The binder covers a mostly helical surface of ComFB, a competence protein from a Gemmatimonadota bacterium, where aliphatic side chains lie among charged and polar ones. The sequence shown may be just one domain of the protein.

Target: MDRRIPRRALHGHHGLDLHGRPARAGAGEGEGGGARRRGVTNVTFEVVQREYAKLRPQLPRFCGCETCRGDVLVFALNRLAPNYVSTPQGEVLVELRLDSDQEKAKLDVALLEGFRKVGLAPRCGARPVQLM

Starting binder, a nanobody (VHH): QVQLVESGGGLVQAGGSLRLSCAASGRTDDNYLFGWFRQAPGKEREFVAAIFWIVGLTYYADSVKGRFTISRDNAKNTVYLQMNSLKPEDTAVYYCAAFDLAAFTFDASDADYWGQGTQVTVSS

Modelled complex:
């Protein structure tokens, strides 16, 4: 009969931080997307999620389930440079830089291509669609 | 295959306005971004403005932001460039371009289709 086992090993049994310590920052571990872990945030991830939410209602044919959302986000994030920051001031500065038309266009292209590719072959089993 | 036809160019005094049109035909899907580029004598084509066909998101070169407005009319399959507060530096041949969605980089070399261009001349 199986019992639940505490998850003690995730906190540093194999990893080192930038200072060679065995502890690991929570960034990239399996807790909520966008949540800050030990003061490190990927601003690209935050901006992509926000832009997804802005674009999704404009694409009524797209499935929009959590599987399809995740697939679009993964598609876009893997085609965009990450922007890690450790302070709120750093977060503001990166957000200002990403607010240029050139950076907005890169982000929007990555997301819209993700919507297109996922829409043509949804993993959730929804009917394939062209976006318009 | 997409065909692009520009119109609306001409001669105008500094401070004046012009509206360019780009009629797009032959489009078979919504995966294009449409844009305007311009080329002054002896210079490279430079990005002016772009719009996604699927959604109404727009992008502008810094030199025209606040003066130019790109728009579209889905019923007419037409993209517009409203140019206000024109300066002699805006004198150029203006080209409409279409990009496959994944290819857009503000770089003219990535455009899939071009119109033949329309001359805009701004006198001082």
């Amino acid at each position: 009969m199986d019992r639940r086992i505490p998850r003690r090993a995730l906190h540093g049994h194999h990893g080192l931080d930038l200072h060679g310590r065995p502890a690991r920052a929570g960034a990239g571990e399996g807790e909520g997307g966008g949540a800050r872990r030990r003061g490190v945030t990927n601003v690209t991830f935050e901006v992509v999620q926000r832009e997804y939410a802005k674009l999704r209602p404009q694409l009524p044919r797209f499935c929009g389930c959590e599987t399809c959302r995740g697939d679009v986000l993964v598609f876009a994030l893997n085609r965009l440079a990450p922007n890690y920051v450790s302070t709120p001031q750093g977060e503001v500065l990166v957000e200002l830089r990403l607010d240029s038309d050139q950076e907005k266009a890169k982000l929007d292209v990555a997301l819209l291509e993700g919507f297109r590719k996922v829409g043509l072959a949804p993993r959730c089993g929804a009917r394939p669609v062209q976006l318009m | 295959q997409v065909q692009l036809v520009e119109s609306g160019g001409g001669l105008v005094q500094a401070g004046g306005s012009l509206r360019l049109s780009c009629a797009a035909s032959g489009r078979t899907d919504d995966n294009y971004l449409f844009g305007w580029f311009r080329q002054a004598p002896g210079k490279e084509r430079e990005f002016v403005a772009a719009i996604f066909w699927i959604v109404g998101l727009t992008y502008y070169a810094d030199s025209v932001k606040g003066r130019f407005t790109i728009s579209r009319d889905n019923a007419k399959n037409t993209v517009y460039l409203q140019m206000n507060s024109l300066k002699p530096e805006d004198t150029a041949v203006y080209y409409c371009a279409a990009f496959d969605l994944a290819a857009f980089t503000f770089d003219a070399s990535d455009a899939d289709y071009w119109g033949q261009g329309t001359q805009v001349t701004v006198s001082s």

Residues are numbered sequentially along each chain, not by an antibody scheme. All structures and changes in binding come from computational modelling, with nothing measured at the bench.

At the start, the binder's CDR2 lies across target residues Leu55, Gln58, Leu59, Asp108, Val109 and Leu112. CDR3 follows the target helix from Asp101 to Glu113, and CDR1 reaches the terminal Met132. Each candidate makes one substitution in the running best and is compared with it.

T105S, in CDR3, is predicted to bind more weakly. Neither side chain makes a steady contact with the target, yet binder Leu101 and Ala102 lose target Glu113, and binder Phe106 loses target Asp101. Threonine's branched side chain may help hold the loop in shape.

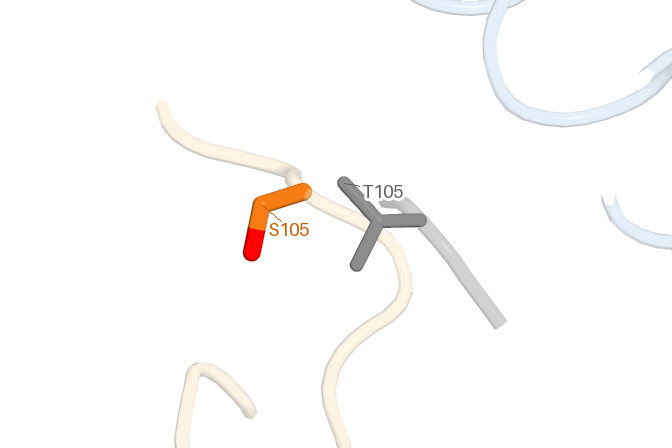
T105S, with the old binder overlaid on the new pose and no target residue near enough to draw; close-ups show the old side chain in gray, the new in orange and target residues in blue. Each close-up shows one of several predicted models, with close polar atoms joined by dashes; some don't hold up in repeat predictions, and the text doesn't count them.

D107N, also in CDR3, is expected to enhance affinity and becomes the running best. This position has no lasting target contact before or after, and binder Phe106 even loses target Ala105, so the contacts do not explain the gain. Removing a negative charge may suit a helix bearing several acidic residues.

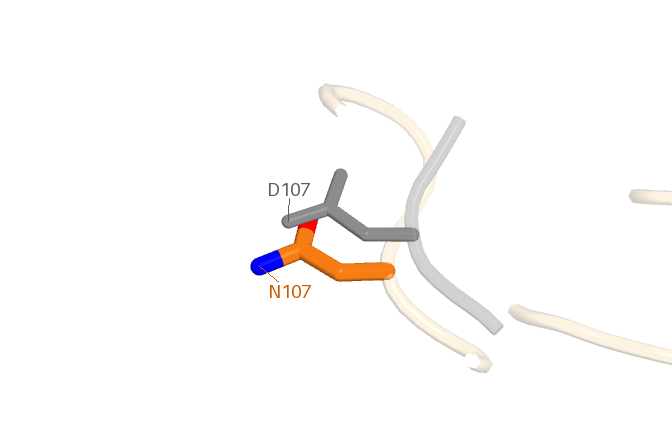
D107N, with no target residue near enough to draw.

With F106Q, predicted binding is far weaker. The binder's phenylalanine rests against target Asp101 and Gln102, whereas with glutamine the complex cannot be placed reliably. Even polar residues have carbon stretches, and a flat ring may cover them better than a flexible amide does.

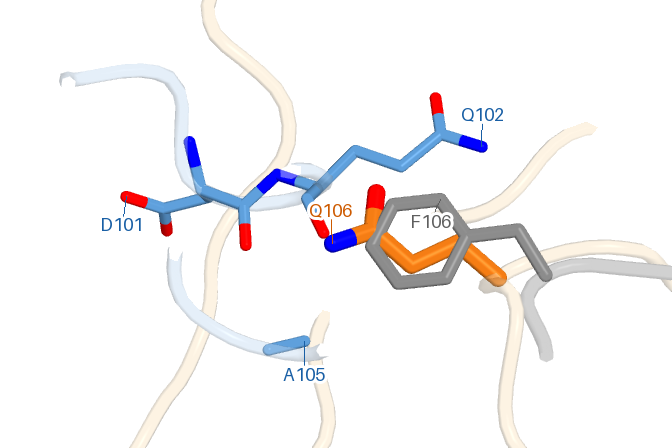
F106Q with target Asp101, Gln102 and Ala105.

A102S scores far below the running best. The CDR3 alanine grazes target Val109 and Glu113, while serine grazes Glu113 and Arg116 in a shifted pose. Binder Asn31 gains a hydrogen bond to Glu113, but binder Leu57, Leu101 and Phe104 lose target Asp108, Leu112 and Ala105, respectively. That disrupted packing probably outweighs the new bond.

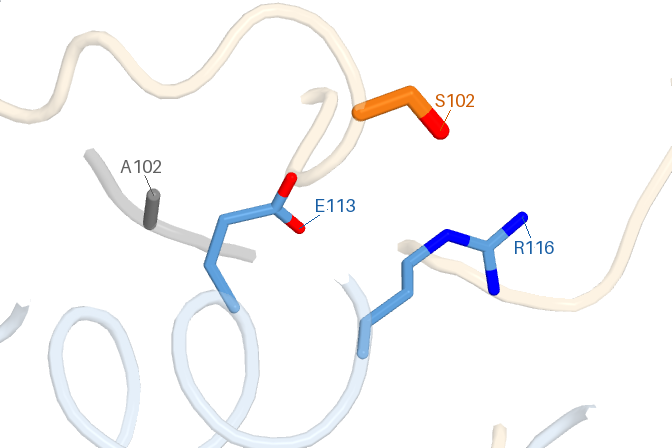
A102S with target Glu113 and Arg116, the old binder overlaid on the new pose.

F52W, in CDR2, is expected to reduce affinity. Both rings sit against target Asp108, Val109 and Leu112, so the larger indole finds no new partner. The contact list offers no clear cause, though the space may already be well filled by phenylalanine.

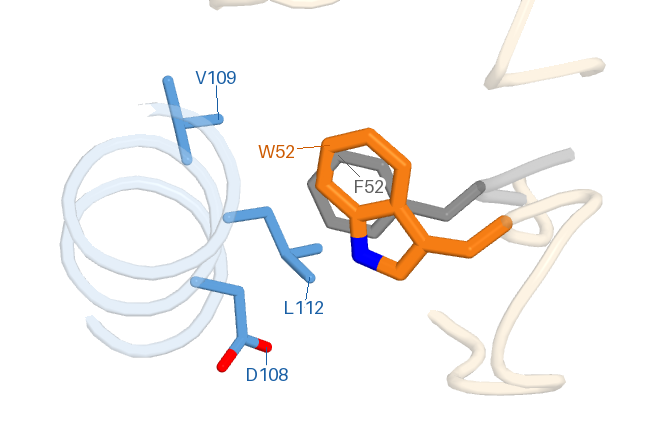
F52W with target Asp108, Val109 and Leu112.

V55T is predicted to be severely damaging. The CDR2 valine lies against target Leu112, but threonine only brushes Leu112 and Gln58. Binder Ile54, Leu57 and Leu101 also lose target Leu131, Asp108 and Leu112, respectively. The two side chains are similar in shape, which suggests that a hydroxyl is unwelcome among the target's leucines.

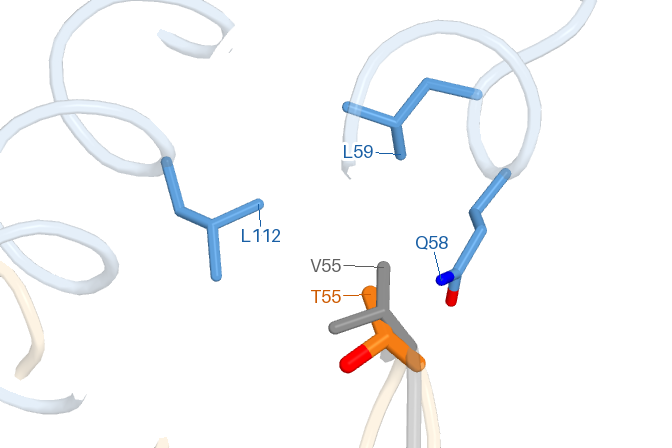
V55T with target Gln58, Leu59 and Leu112.

V55Y is predicted to bind much more weakly. Tyrosine keeps target Leu112, reaches Leu59 and Met132, and hydrogen-bonds to the backbone of Leu131. Meanwhile binder Phe52 and Leu57 lose target Asp108, and binder Ile54 loses Leu131. The bulky ring appears to make its contacts at the expense of the rest of CDR2.

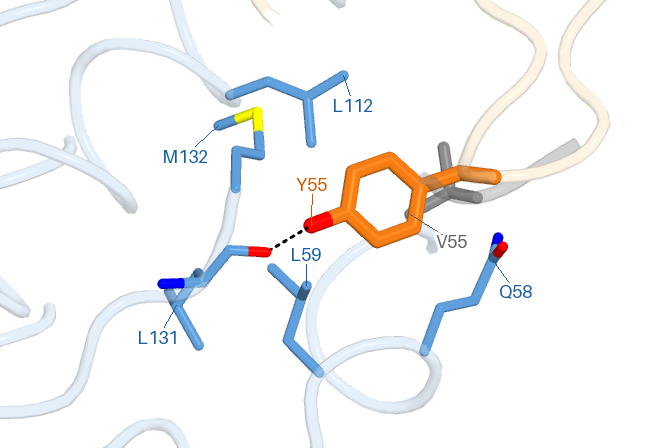
V55Y with target Gln58, Leu59, Leu112, Leu131 and Met132.

A102Y scores below the running best. Where the binder's alanine makes only glancing contact, tyrosine leans on target Glu113 and forms hydrogen bonds to it and to Arg116. The contacts leave the decline unexplained, but exposed hydrogen bonds often add little because water already satisfies both partners. Taken with serine, the result suggests a preference for a small, nonpolar residue.

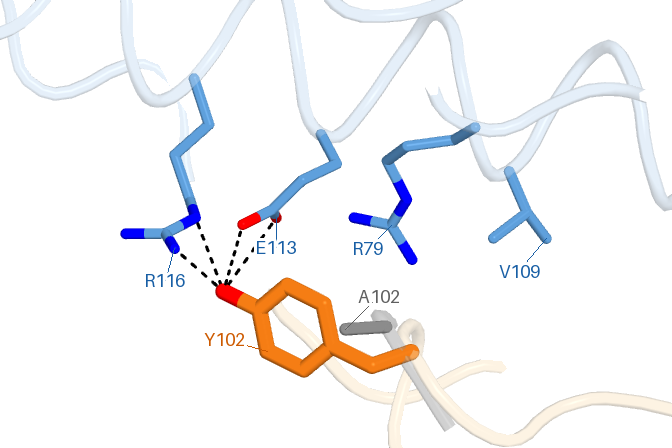
A102Y with target Arg79, Val109, Glu113 and Arg116.

L101V, in CDR3, is predicted to be tolerated, with essentially no change, and the running best keeps its leucine. The shorter valine gives up target Leu112 and just skims Val109. This particular leucine contact therefore seems dispensable.

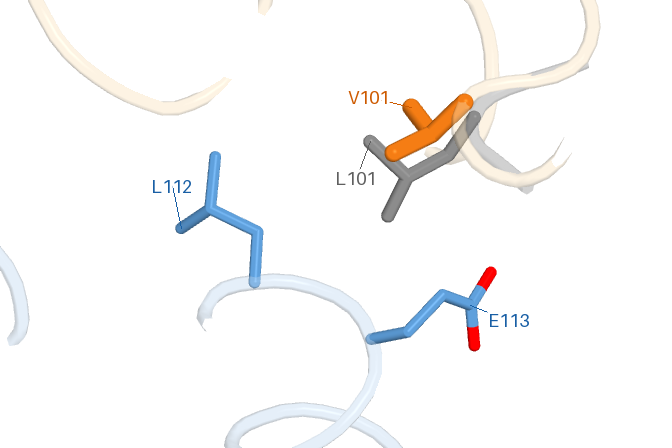
L101V with target Leu112 and Glu113.

D30L, in CDR1, is expected to reduce affinity sharply. Aspartate lightly touches target Leu131 and Met132, and leucine holds no steady contact despite those hydrophobic neighbours. Such faint contacts hardly account for so large a loss. The aspartate may instead support the loop's conformation or its exposure to water.

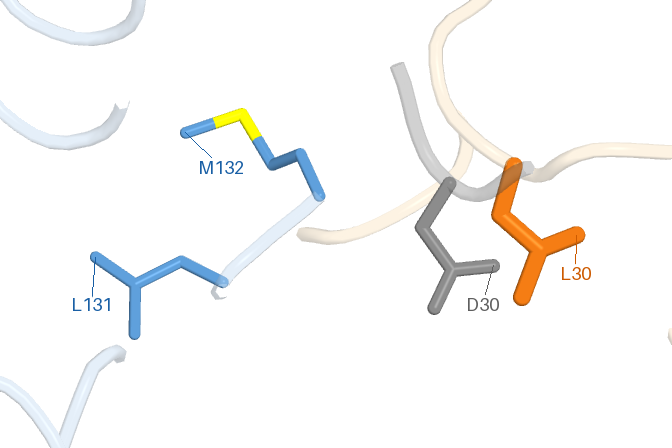
D30L with target Leu131 and Met132.

F106G scores far below the running best. The ring's packing against target Asp101 and Gln102 gives way to marginal contact with Gln102 and Lys106. Binder Leu101 also slips from target Leu112 to Val109, and binder Phe104 loses Ala105. Glycine both removes the side chain and frees the backbone, so it may loosen CDR3 as a whole.

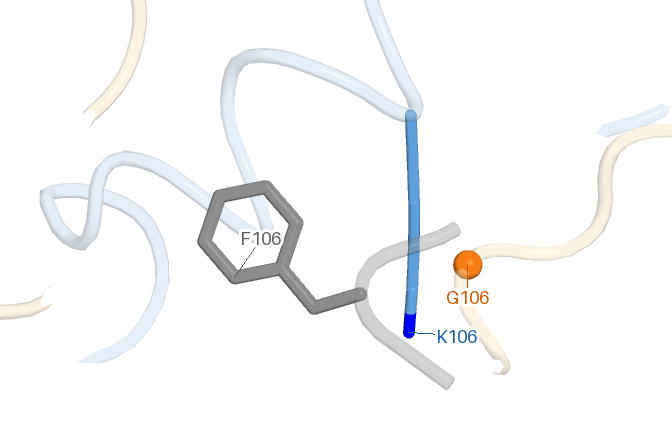
F106G with target Lys106, the old binder overlaid on the new pose.

For L57I, in CDR2, predicted binding is weaker. The binder's leucine bridges target Leu55 and Asp108, while isoleucine retains only Leu55. Moving the branch closer to the backbone apparently spoils the fit, even with size and hydrophobicity preserved.

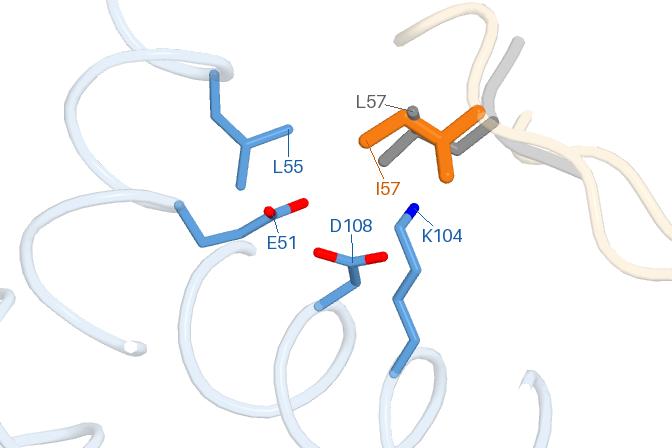
L57I with target Glu51, Leu55, Lys104 and Asp108.

L57F is predicted to bind more weakly. Phenylalanine keeps target Leu55 and Asp108 and adds Lys54 and Gln58, so lost contacts are not the explanation. Since isoleucine also falls short, leucine's particular shape may matter more than the area covered.

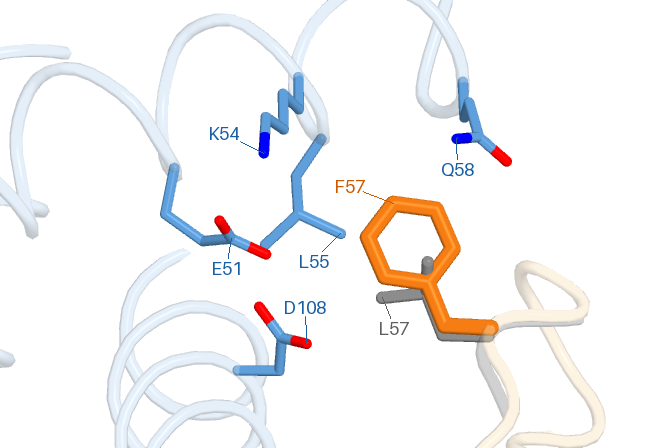
L57F with target Glu51, Lys54, Leu55, Gln58 and Asp108.

L101I scores level with the running best and is not adopted. Firm contact with target Leu112 becomes light contact with Val109, Leu112 and Glu113. Elsewhere, binder Val55 reaches target Leu59, and the backbone of binder Gly56 hydrogen-bonds to Gln58, with no net benefit. As with valine, the position seems indifferent to the exact aliphatic shape.

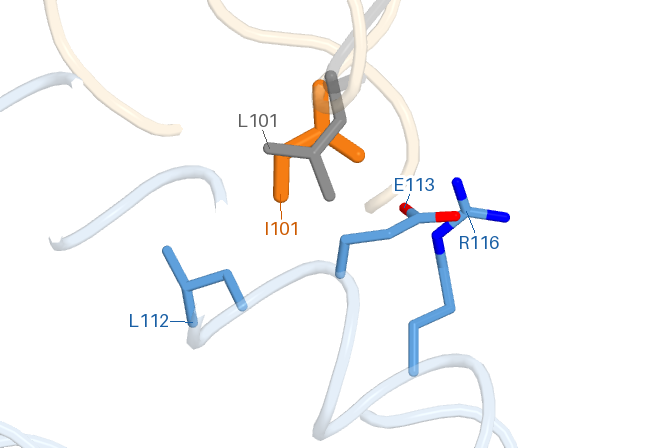
L101I with target Leu112, Glu113 and Arg116.

L33A, in CDR1, is predicted to bind more tightly and joins D107N in the running best. Neither leucine nor alanine engages the target steadily, but binder Ile54 now meets target Leu112 and binder Val55 meets Leu59. Trimming this side chain may give CDR2 room to settle against the hydrophobic patch.

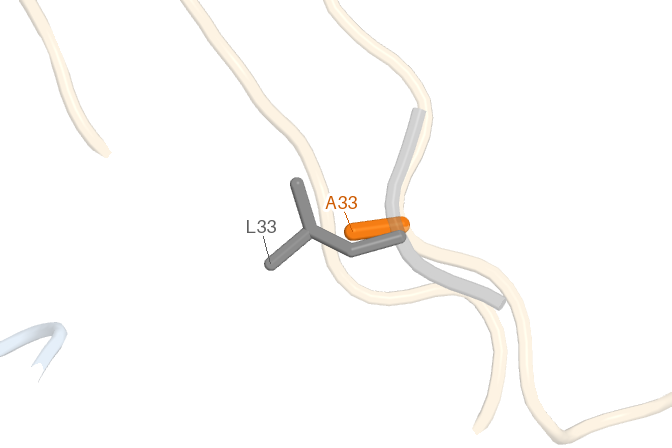
L33A, with no target residue near enough to draw.

V55L is expected to enhance affinity and is carried forward. Valine here contacts target Leu59 and Leu112, whereas the longer leucine lies against Gln58 and Leu59. It plausibly extends the fit without threonine's polarity or tyrosine's bulk, although those two were tried before L33A was present.

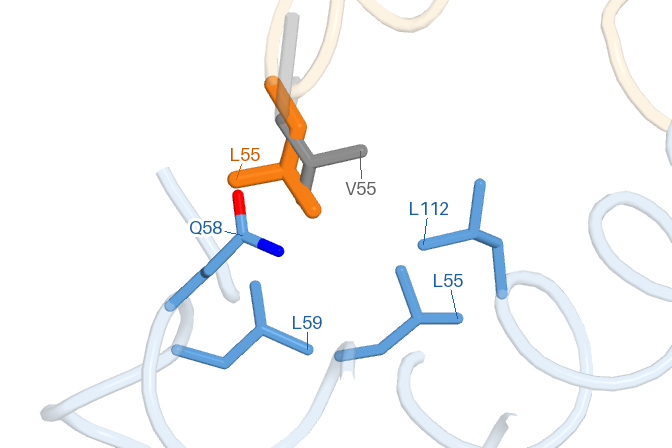
V55L with target Leu55, Gln58, Leu59 and Leu112.

F52W, now made alongside L33A and V55L, scores below the running best. Tryptophan keeps target Val109 and Leu112 but loses Asp108. Binder Asn31 picks up Met132, yet binder Ile54 loses Leu112 and Leu131, and binder Leu55 loses target Leu59. In both backgrounds, the larger ring seems a poorer fit than phenylalanine.

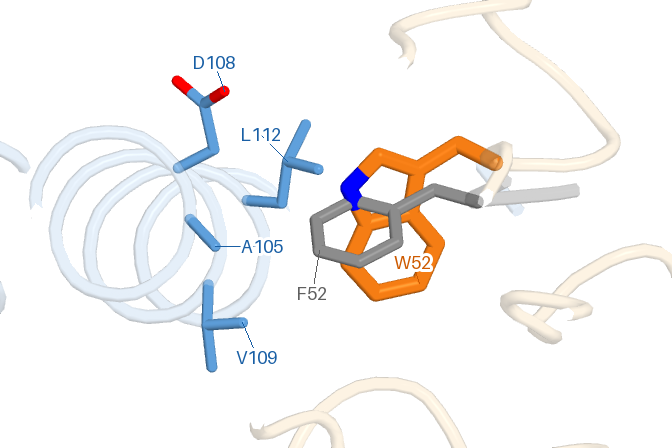
F52W with target Ala105, Asp108, Val109 and Leu112.

F106N is predicted to be damaging. Asparagine stays against target Gln102 but lets go of Asp101, and a new contact between binder Phe52 and target Ala105 does not compensate. The decline is milder than with glutamine or glycine in an earlier background, but all three point to the value of the ring.

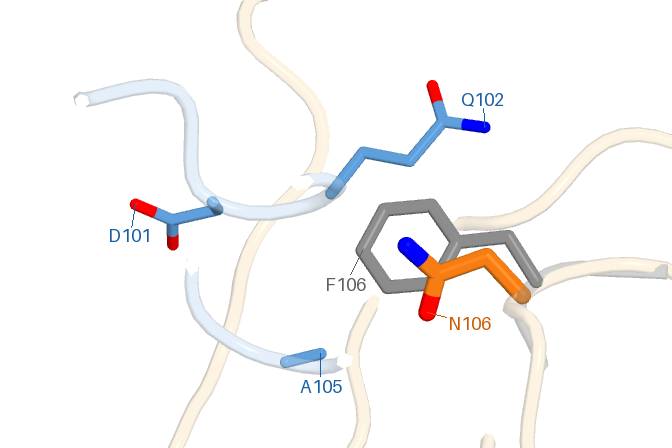
F106N with target Asp101, Gln102 and Ala105.

The best design overall carries L33A/V55L/D107N. It is predicted to bind far more tightly than the starting nanobody, and its interface is modelled with confidence.

Final design: QVQLVESGGGLVQAGGSLRLSCAASGRTDDNYAFGWFRQAPGKEREFVAAIFWILGLTYYADSVKGRFTISRDNAKNTVYLQMNSLKPEDTAVYYCAAFDLAAFTFNASDADYWGQGTQVTVSS

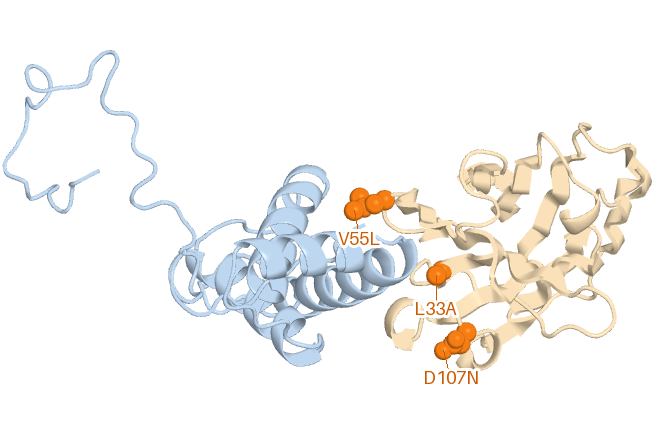
The whole final complex, with the target in pale blue, the binder in pale orange and the side chains that differ from the start as orange spheres.

For this target, the predictions favor closely fitted hydrophobic side chains in CDR2. Binder Phe52 covers target Asp108, Val109 and Leu112, and Ile54 meets Leu112 and Leu131. Leucine suits binder position 55, against target Gln58 and Leu59, and position 57, between target Leu55 and Asp108. In CDR3, they favor phenylalanine at 106 over target Asp101 and Gln102, and alanine at 102 beside Glu113, while position 101 accepts leucine, valine or isoleucine.

Other binder contacts persist but were never varied, so their importance is untested. Phe104 rests on target Ala105 and Val109, and Tyr59 lies along the helix and hydrogen-bonds to Asp108. Target Asp101 forms a hydrogen bond with the backbone of binder Tyr60 and a salt bridge with binder Lys65.

Among binder positions with little direct contact, the predictions favor a small alanine at 33 and a neutral asparagine at 107, with Asp30 and Thr105 retained. They argue against aromatic bulk at 55, 57 or 102, a larger ring at 52, isoleucine at 57, a hydroxyl at 55 or 102, and removal of the ring at 106.